Scientist: The target is acylphosphatase from Methanosarcinales: MKTVQIIVTGRVQGVGFRYFTVRCANDLGLCGWVRNLPDGSVETAIQGQGEKIEEMIRLLKQGPGAANVSGLEIKEIESGSEELSGFAMRF

The starting nanobody is: EVQLVESGGGLVQPGRSLTLSCAASGFSISGYQMGWYRQAPGKQRELVAAIIPVYPSDADSVKGRFTISRDNAKNSIYLQMNSLRPEDTALYYCAALSIYQSNELYWGQGTQVTVSS

Modelled complex:
């Protein structure tokens, strides 16, 4: 069980990226959240099995069809105390 | 005109159940993450449960006791609250966060839930 924080940069807001993230995370059995940041990037926290997190990272690099992902900044973090049992968007 | 109207709050004894409803008008909930938030006196508003099409979730503070559901045909969401505790006392808000539009967020006016003997 590990947790990673990812900052996704590029044309990633207003293109369905957050919903894509939720769908992929649920399909992989990952918990966490995703939100838009004021600078135009998308932030996500992802918790689960390492193999599933690696696959999630590959999917985020691709993004939904309307997105153009220019970069991913990935940091492994320790688990927080306020996590959802599933995966949801935050504001 | 966009509107979210919560109902179903009230005074209830500990250990009992309540069902909250939120009716949306002026937009279709099918394009939104719908959620329930609560705010107790002196506390920050917190997410209680959320539902994106097909994927419900709840917060750790209510883990397993609250269930969110949506009915797109009635343009409404619900919160089934079981095993209520005095610490669940709060003003409960319905919220809609756009799946596709950046920064589009709507709030209801809230419905009060009070859990007391």
């Amino acid at each position: 069980m590990k947790t990673v924080q990812i900052i996704v940069t590029g044309r990633v807001q207003g293109v369905g990226f957050r919903y894509f993230t939720v769908r992929c995370a649920n399909d992989l059995g990952l918990c966490g959240w995703v939100r838009n940041l004021p600078d135009g990037s998308v932030e996500t926290a992802i918790q689960g099995q390492g193999e599933k997190i690696e696959e999630m990272i590959r999917l985020l690099k691709q993004g939904p069809g309307a997105a153009n992902v220019s970069g991913l900044e990935i940091k492994e973090i320790e688990s927080g105390s306020e996590e959802l049992s599933g995966f949801a968007m935050r504001f | 005109e966009v509107q979210l109207v919560e109902s179903g709050g009230g005074l209830v004894q500990p250990g009992r159940s309540l069902t909250l409803s939120c009716a949306a008008s002026g937009f279709s909930i099918s394009g939104y993450q719908m959620g329930w938030y609560r705010q107790a006196p002196g506390k920050q508003r917190e997410l209680v449960a959320a539902i994106i099409p097909v994927y419900p979730s709840d917060a750790d503070s209510v883990k397993g006791r609250f269930t969110i559901s949506r009915d797109n045909a009635k343009n409404s969401i619900y919160l089934q609250m079981n095993s209520l505790r005095p610490e669940d006392t709060a003003l409960y808000y319905c919220a809609a966060l756009s799946i596709y539009q950046s920064n589009e967020l709507y709030w209801g006016q809230g419905t009060q839930v009070t859990v007391s003997s």

All structures and binding outcomes here are computer predictions, not measurements.

With this nanobody as the template, what does Q33A/Y55H do?

Colleague: It is predicted to impair binding severely. Binder Q33, in CDR1, lies against target M89 and hydrogen-bonds to its backbone, while binder Y55, in CDR2, rests on the target's helical R23 and N26. Alanine cannot make a side-chain hydrogen bond and histidine offers less surface, but the variant cannot be placed reliably, and either edit could be responsible.

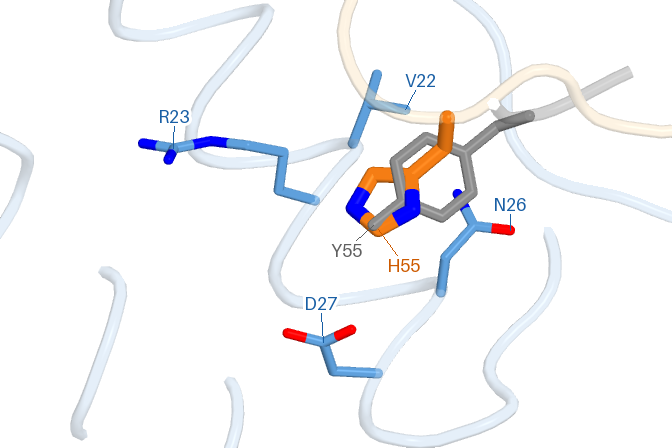
Y55H overlaid on the template's pose, with the old side chain in gray, the new in orange, and target V22, R23, N26 and D27 in blue. Here and below, any dashes link polar atoms that lie close in one sampled model; the text follows the consensus of the predictions, so the two can differ.

Scientist: What about L97Q, in CDR3?

Colleague: That is expected to be a much weaker binder. The leucine sits against target M89 and F91, both hydrophobic. Glutamine's placement is uncertain, but its polar amide probably suits that surface poorly.

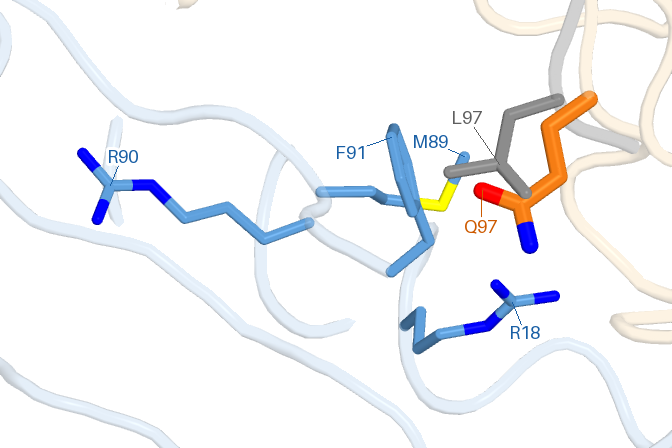
L97Q overlaid on the template's pose, beside target R18, M89, R90 and F91.

Scientist: And S98W, next door?

Colleague: It is predicted to diminish binding sharply. Binder S98 hydrogen-bonds to target R18 through its own backbone. Tryptophan has the same backbone atoms, yet no dependable complex emerges, so its bulk may disturb the loop that presents them.

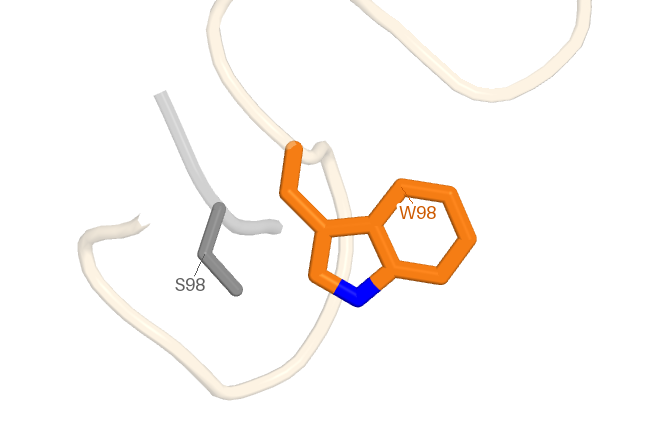
S98W, with no target residue near enough to draw.

Scientist: How does S98F compare with the template?

Colleague: It is expected to be a weaker binder, though the drop is smaller than with tryptophan. Whether the bond to target R18 survives is unclear. A single ring may be less disruptive while still being too large.

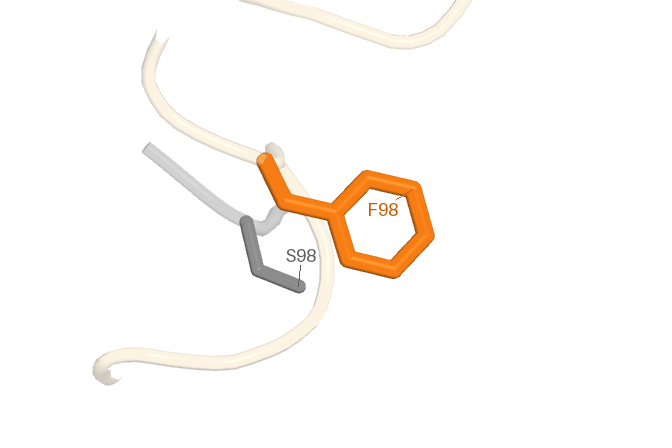
S98F, with no target residue in drawing range.

Scientist: What happens with A59I/L97E?

Colleague: The pair is predicted to impair binding greatly. Binder A59, in CDR2, only grazes target L84, whereas binder L97 covers target M89 and F91. A charge on that greasy patch could be costly, but the new arrangement is uncertain and the isoleucine may contribute.

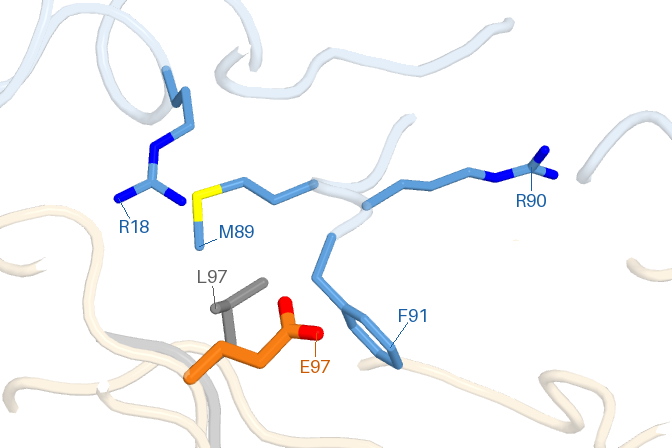
L97E overlaid on the template's pose, near target R18, M89, R90 and F91.

Scientist: And S98Y?

Colleague: This is expected to be a weaker binder. As with phenylalanine, no trustworthy structure shows what becomes of the backbone bond to target R18. All three aromatics trail serine, suggesting that the loop prefers something small here.

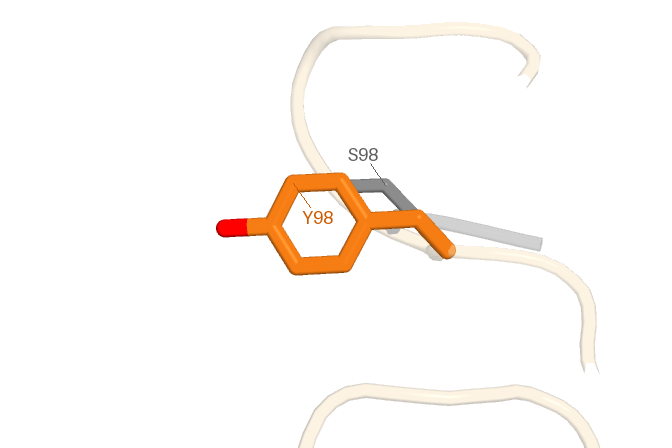
S98Y, with no target residue close enough to show.

Scientist: What does Y100N do, further along CDR3?

Colleague: It is predicted to diminish binding substantially. The tyrosine only brushes target G14, V15 and Y19, and the asparagine variant has no clear placement. Those light contacts do not explain so large a loss.

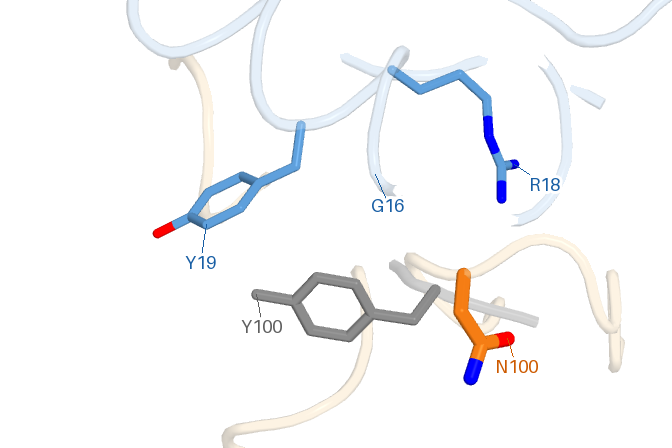
Y100N overlaid on the template's pose, with target G16, R18 and Y19.

Scientist: How about Y55N/L97F?

Colleague: A far weaker binder is expected. One edit removes the ring lying against target R23 and N26, and the other introduces a ring where leucine meets target M89 and F91. The new contacts are uncertain, and this step cannot separate the two effects.

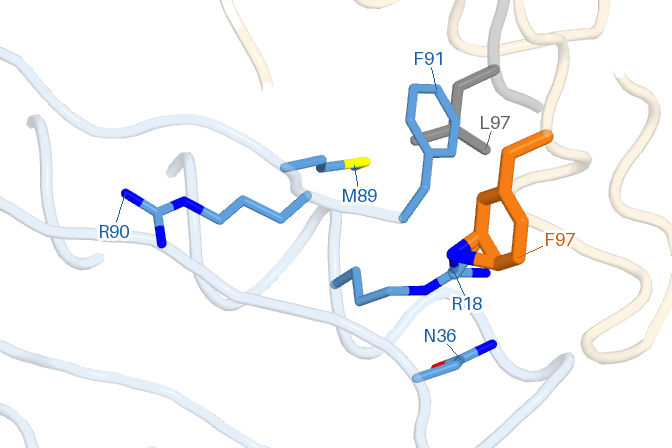
L97F among target R18, N36, M89, R90 and F91.

Scientist: What comes of L97R/S98R?

Colleague: Together they are predicted to impair binding heavily, leaving no reliable arrangement. Two long, positive side chains replace the leucine on target M89 and F91 and the serine bonded to target R18. Lost hydrophobic contact and repulsion from R18 are both plausible causes.

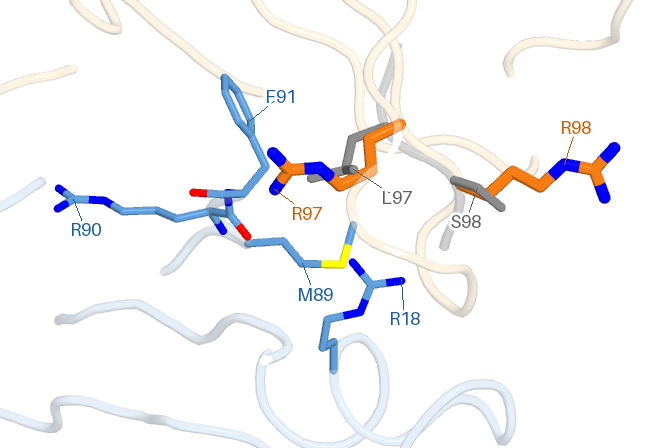
L97R/S98R overlaid on the template's pose, beside target R18, M89, R90 and F91.

Scientist: And L97S/I99P?

Colleague: That variant is expected to be a much weaker binder, with its position unresolved. Serine offers little to target M89 and F91. Proline replaces the isoleucine touching target Y19 and restricts the backbone, so either edit could unsettle CDR3.

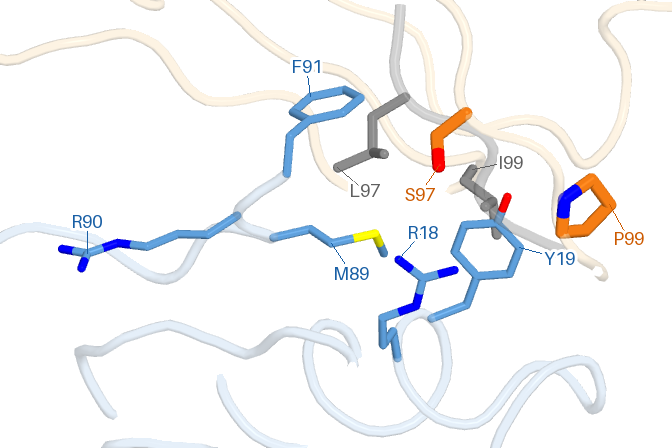
L97S/I99P with target R18, Y19, M89, R90 and F91.

Scientist: What about S98Y/I99Q?

Colleague: It is predicted to diminish binding greatly. The loss exceeds that of S98Y alone, so I99Q appears to add a cost. The new contacts cannot be trusted, but target Y19 probably favors isoleucine's compact hydrophobic side chain over an amide.

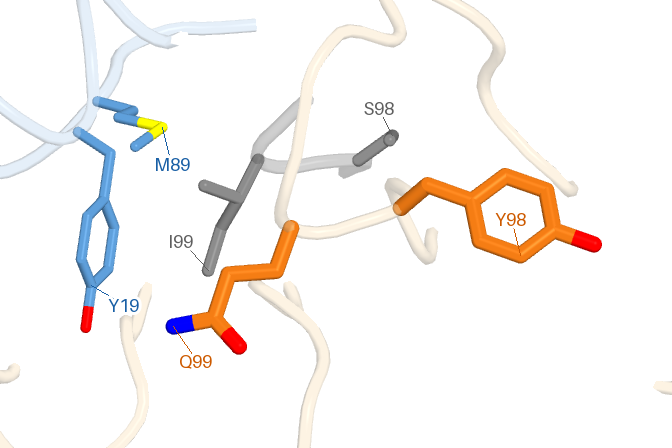
S98Y/I99Q with target Y19 and M89.

Scientist: What does S57T/D58Y do in CDR2?

Colleague: It is predicted to improve binding, and this variant becomes the template. Binder S57 touches target G86; threonine keeps that contact, hydrogen-bonds to the G86 backbone and reaches target A88. Binder Y58 retains the backbone-to-backbone bond with target S85, and a further bond from its backbone replaces the one made by aspartate's side chain. Binder I52 also gains contact with target A88. Threonine's extra methyl may help seat CDR2 against this loop and strand, though neither edit can be credited alone.

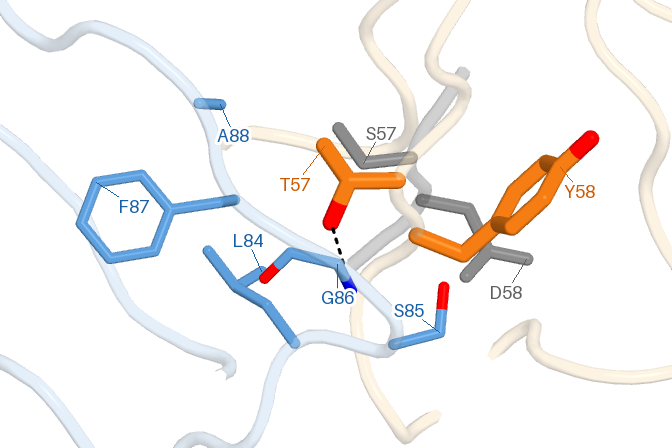
S57T/D58Y alongside target L84, S85, G86, F87 and A88.

Scientist: On that template, how does T57W/I99W fare?

Colleague: It is expected to be a far weaker binder. Binder T57 fits against target G86 and A88, and binder I99 against target Y19. Tryptophan may be too big at either site, though there is no dependable structure to say which.

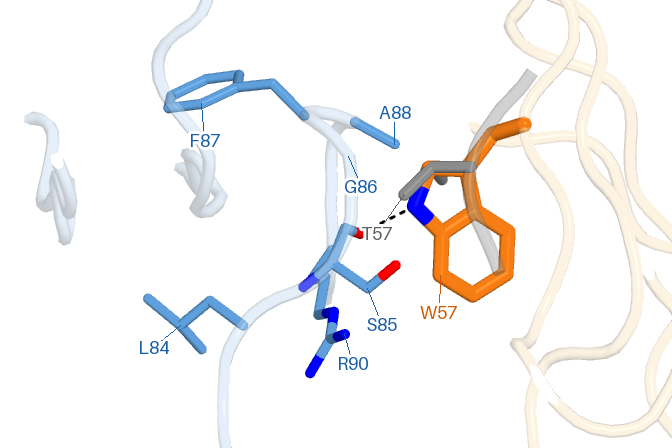
T57W near target S85, G86, F87, A88 and R90.

Scientist: And S102H, in CDR3?

Colleague: This edit is predicted to impair binding severely. The template's serine hydrogen-bonds to N36 on a target strand. Histidine's placement is uncertain; it can form hydrogen bonds too, but its ring may not fit where a small hydroxyl does.

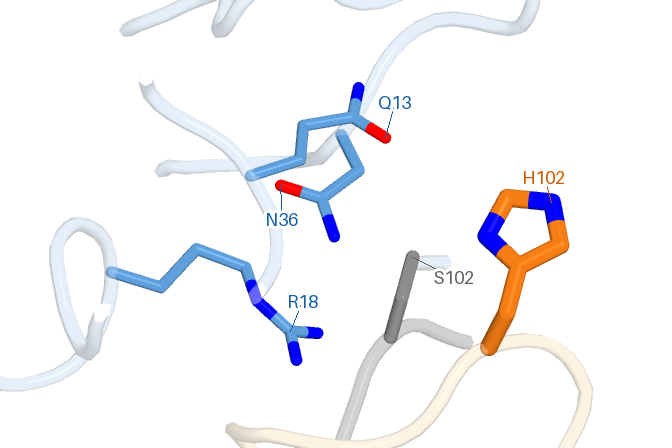
S102H overlaid on the template's pose, with target Q13, R18 and N36.

Scientist: What about L105I?

Colleague: A weaker binder is expected. Both leucine and isoleucine touch target F91 from this CDR3 position, so the contacts do not account for the difference. Branching nearer the backbone might make for a poorer fit.

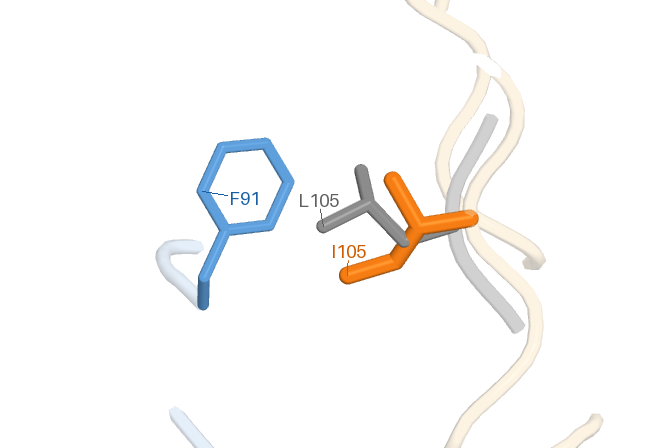
L105I beside target F91.

Scientist: What does L97F do by itself?

Colleague: It is predicted to diminish binding sharply. In this template the leucine contacts target M89 and R90. Phenylalanine adds target F91, and binder T57 gains a hydrogen bond to the backbone of target F87. However, backbone-to-backbone bonds disappear between binder Y58 and target S85, and between binder D60 and target E83. The bulky ring may shift the nanobody, gaining local contact at the expense of pairing elsewhere.

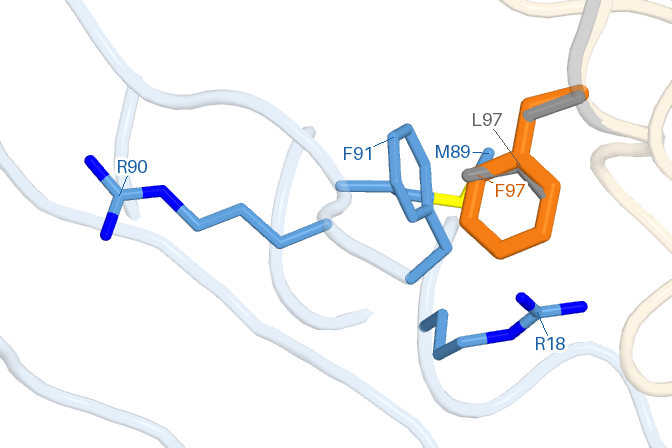
L97F with target R18, M89, R90 and F91.

Scientist: How about A59R?

Colleague: Predicted binding is essentially unchanged, so the template keeps alanine. That residue only skims target E83 and L84, while arginine forms a salt bridge with E83. The attraction may be offset by the cost of shedding water and fixing a flexible side chain in place.

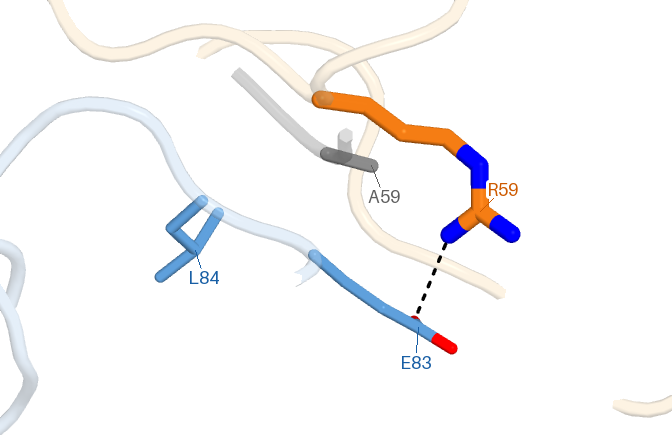
A59R next to target E83 and L84.

Scientist: What does Q33M/L105W do?

Colleague: That variant is expected to be a much weaker binder. Methionine lacks the amide with which binder Q33 hydrogen-bonds to the backbone of target M89, and tryptophan is far bulkier than the leucine lying against target F91. The complex is too uncertain to show whether the missing bond, crowding or both are responsible.

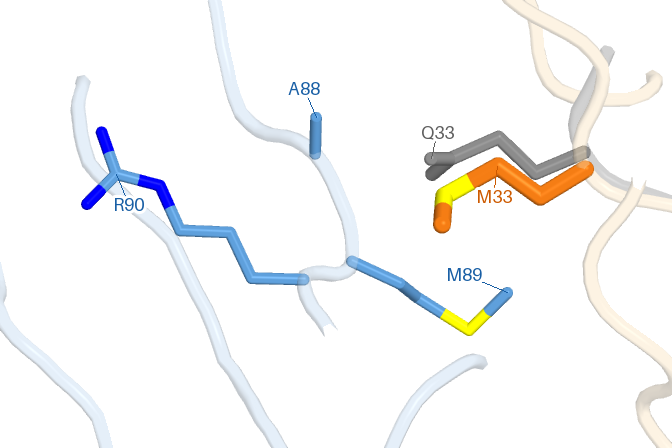
Q33M overlaid on the template's pose, near target A88, M89 and R90.

Scientist: And P53G, in CDR2?

Colleague: It is predicted to boost binding, and the edit joins the template. Proline rests against target Y19, which glycine hardly reaches, so the benefit probably lies elsewhere. Binder I52 trades target A88 for M89, and the hydrogen bond from binder T57 moves from the backbone of target G86 to that of F87. Binder D60 loses its backbone bond to target E83. Glycine's flexibility may let CDR2 settle more comfortably.

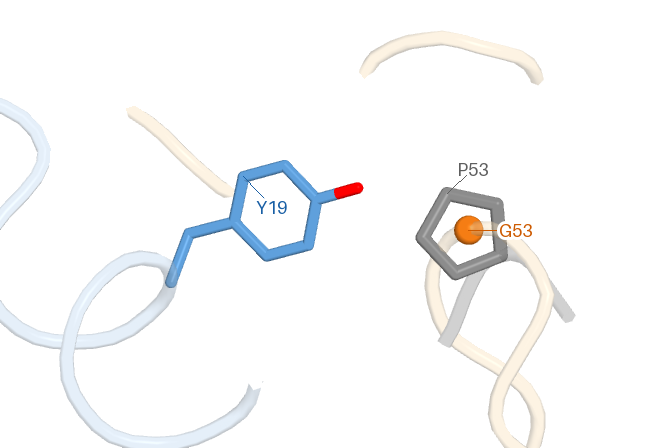
P53G beside target Y19.

Scientist: Which design ranks highest overall?

Colleague: The one carrying P53G/S57T/D58Y. It is expected to be a far stronger binder than the starting nanobody, although confidence in its predicted interface is only moderate. Its sequence is: EVQLVESGGGLVQPGRSLTLSCAASGFSISGYQMGWYRQAPGKQRELVAAIIGVYPTYADSVKGRFTISRDNAKNSIYLQMNSLRPEDTALYYCAALSIYQSNELYWGQGTQVTVSS

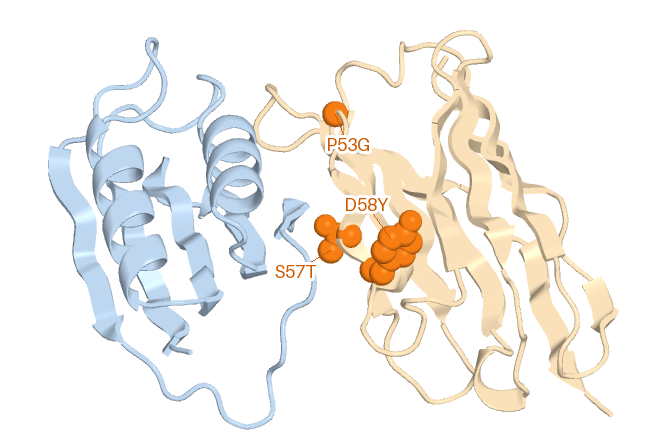
The whole final complex, with the target in pale blue, the binder in pale orange and the side chains that differ from the start as orange spheres.

Scientist: What does this target want from a binder?

Colleague: The predictions favor closely fitting hydrophobic cover for target M89 and F91. Binder L97 touches both, binder Y37, L105 and W107 gather around F91, and binder Q33 offers an amide to the backbone of M89. Shape seems to matter as much as greasiness, since leucine outranks both glutamine and phenylalanine at 97, and even isoleucine at 105.

Elsewhere in CDR3, they favor small serines at 98, whose backbone bonds to target R18, and at 102, which bonds to target Q13 and N36. Between them, isoleucine is preferred at 99, against target Y19, and tyrosine at 100, against target G16.

In CDR2, the favored design keeps I52 on target Y19 and M89, and Y55 on target R23 and N26. It has a flexible glycine at 53, with the T57 and Y58 pair running along target S85 to A88.

The predictions argue against rings at binder 97, 98 or 102 and against polar replacements at 97, 99 or 100. They also caution against judging an edit by one added contact, as a salt bridge to target E83 brings no predicted gain.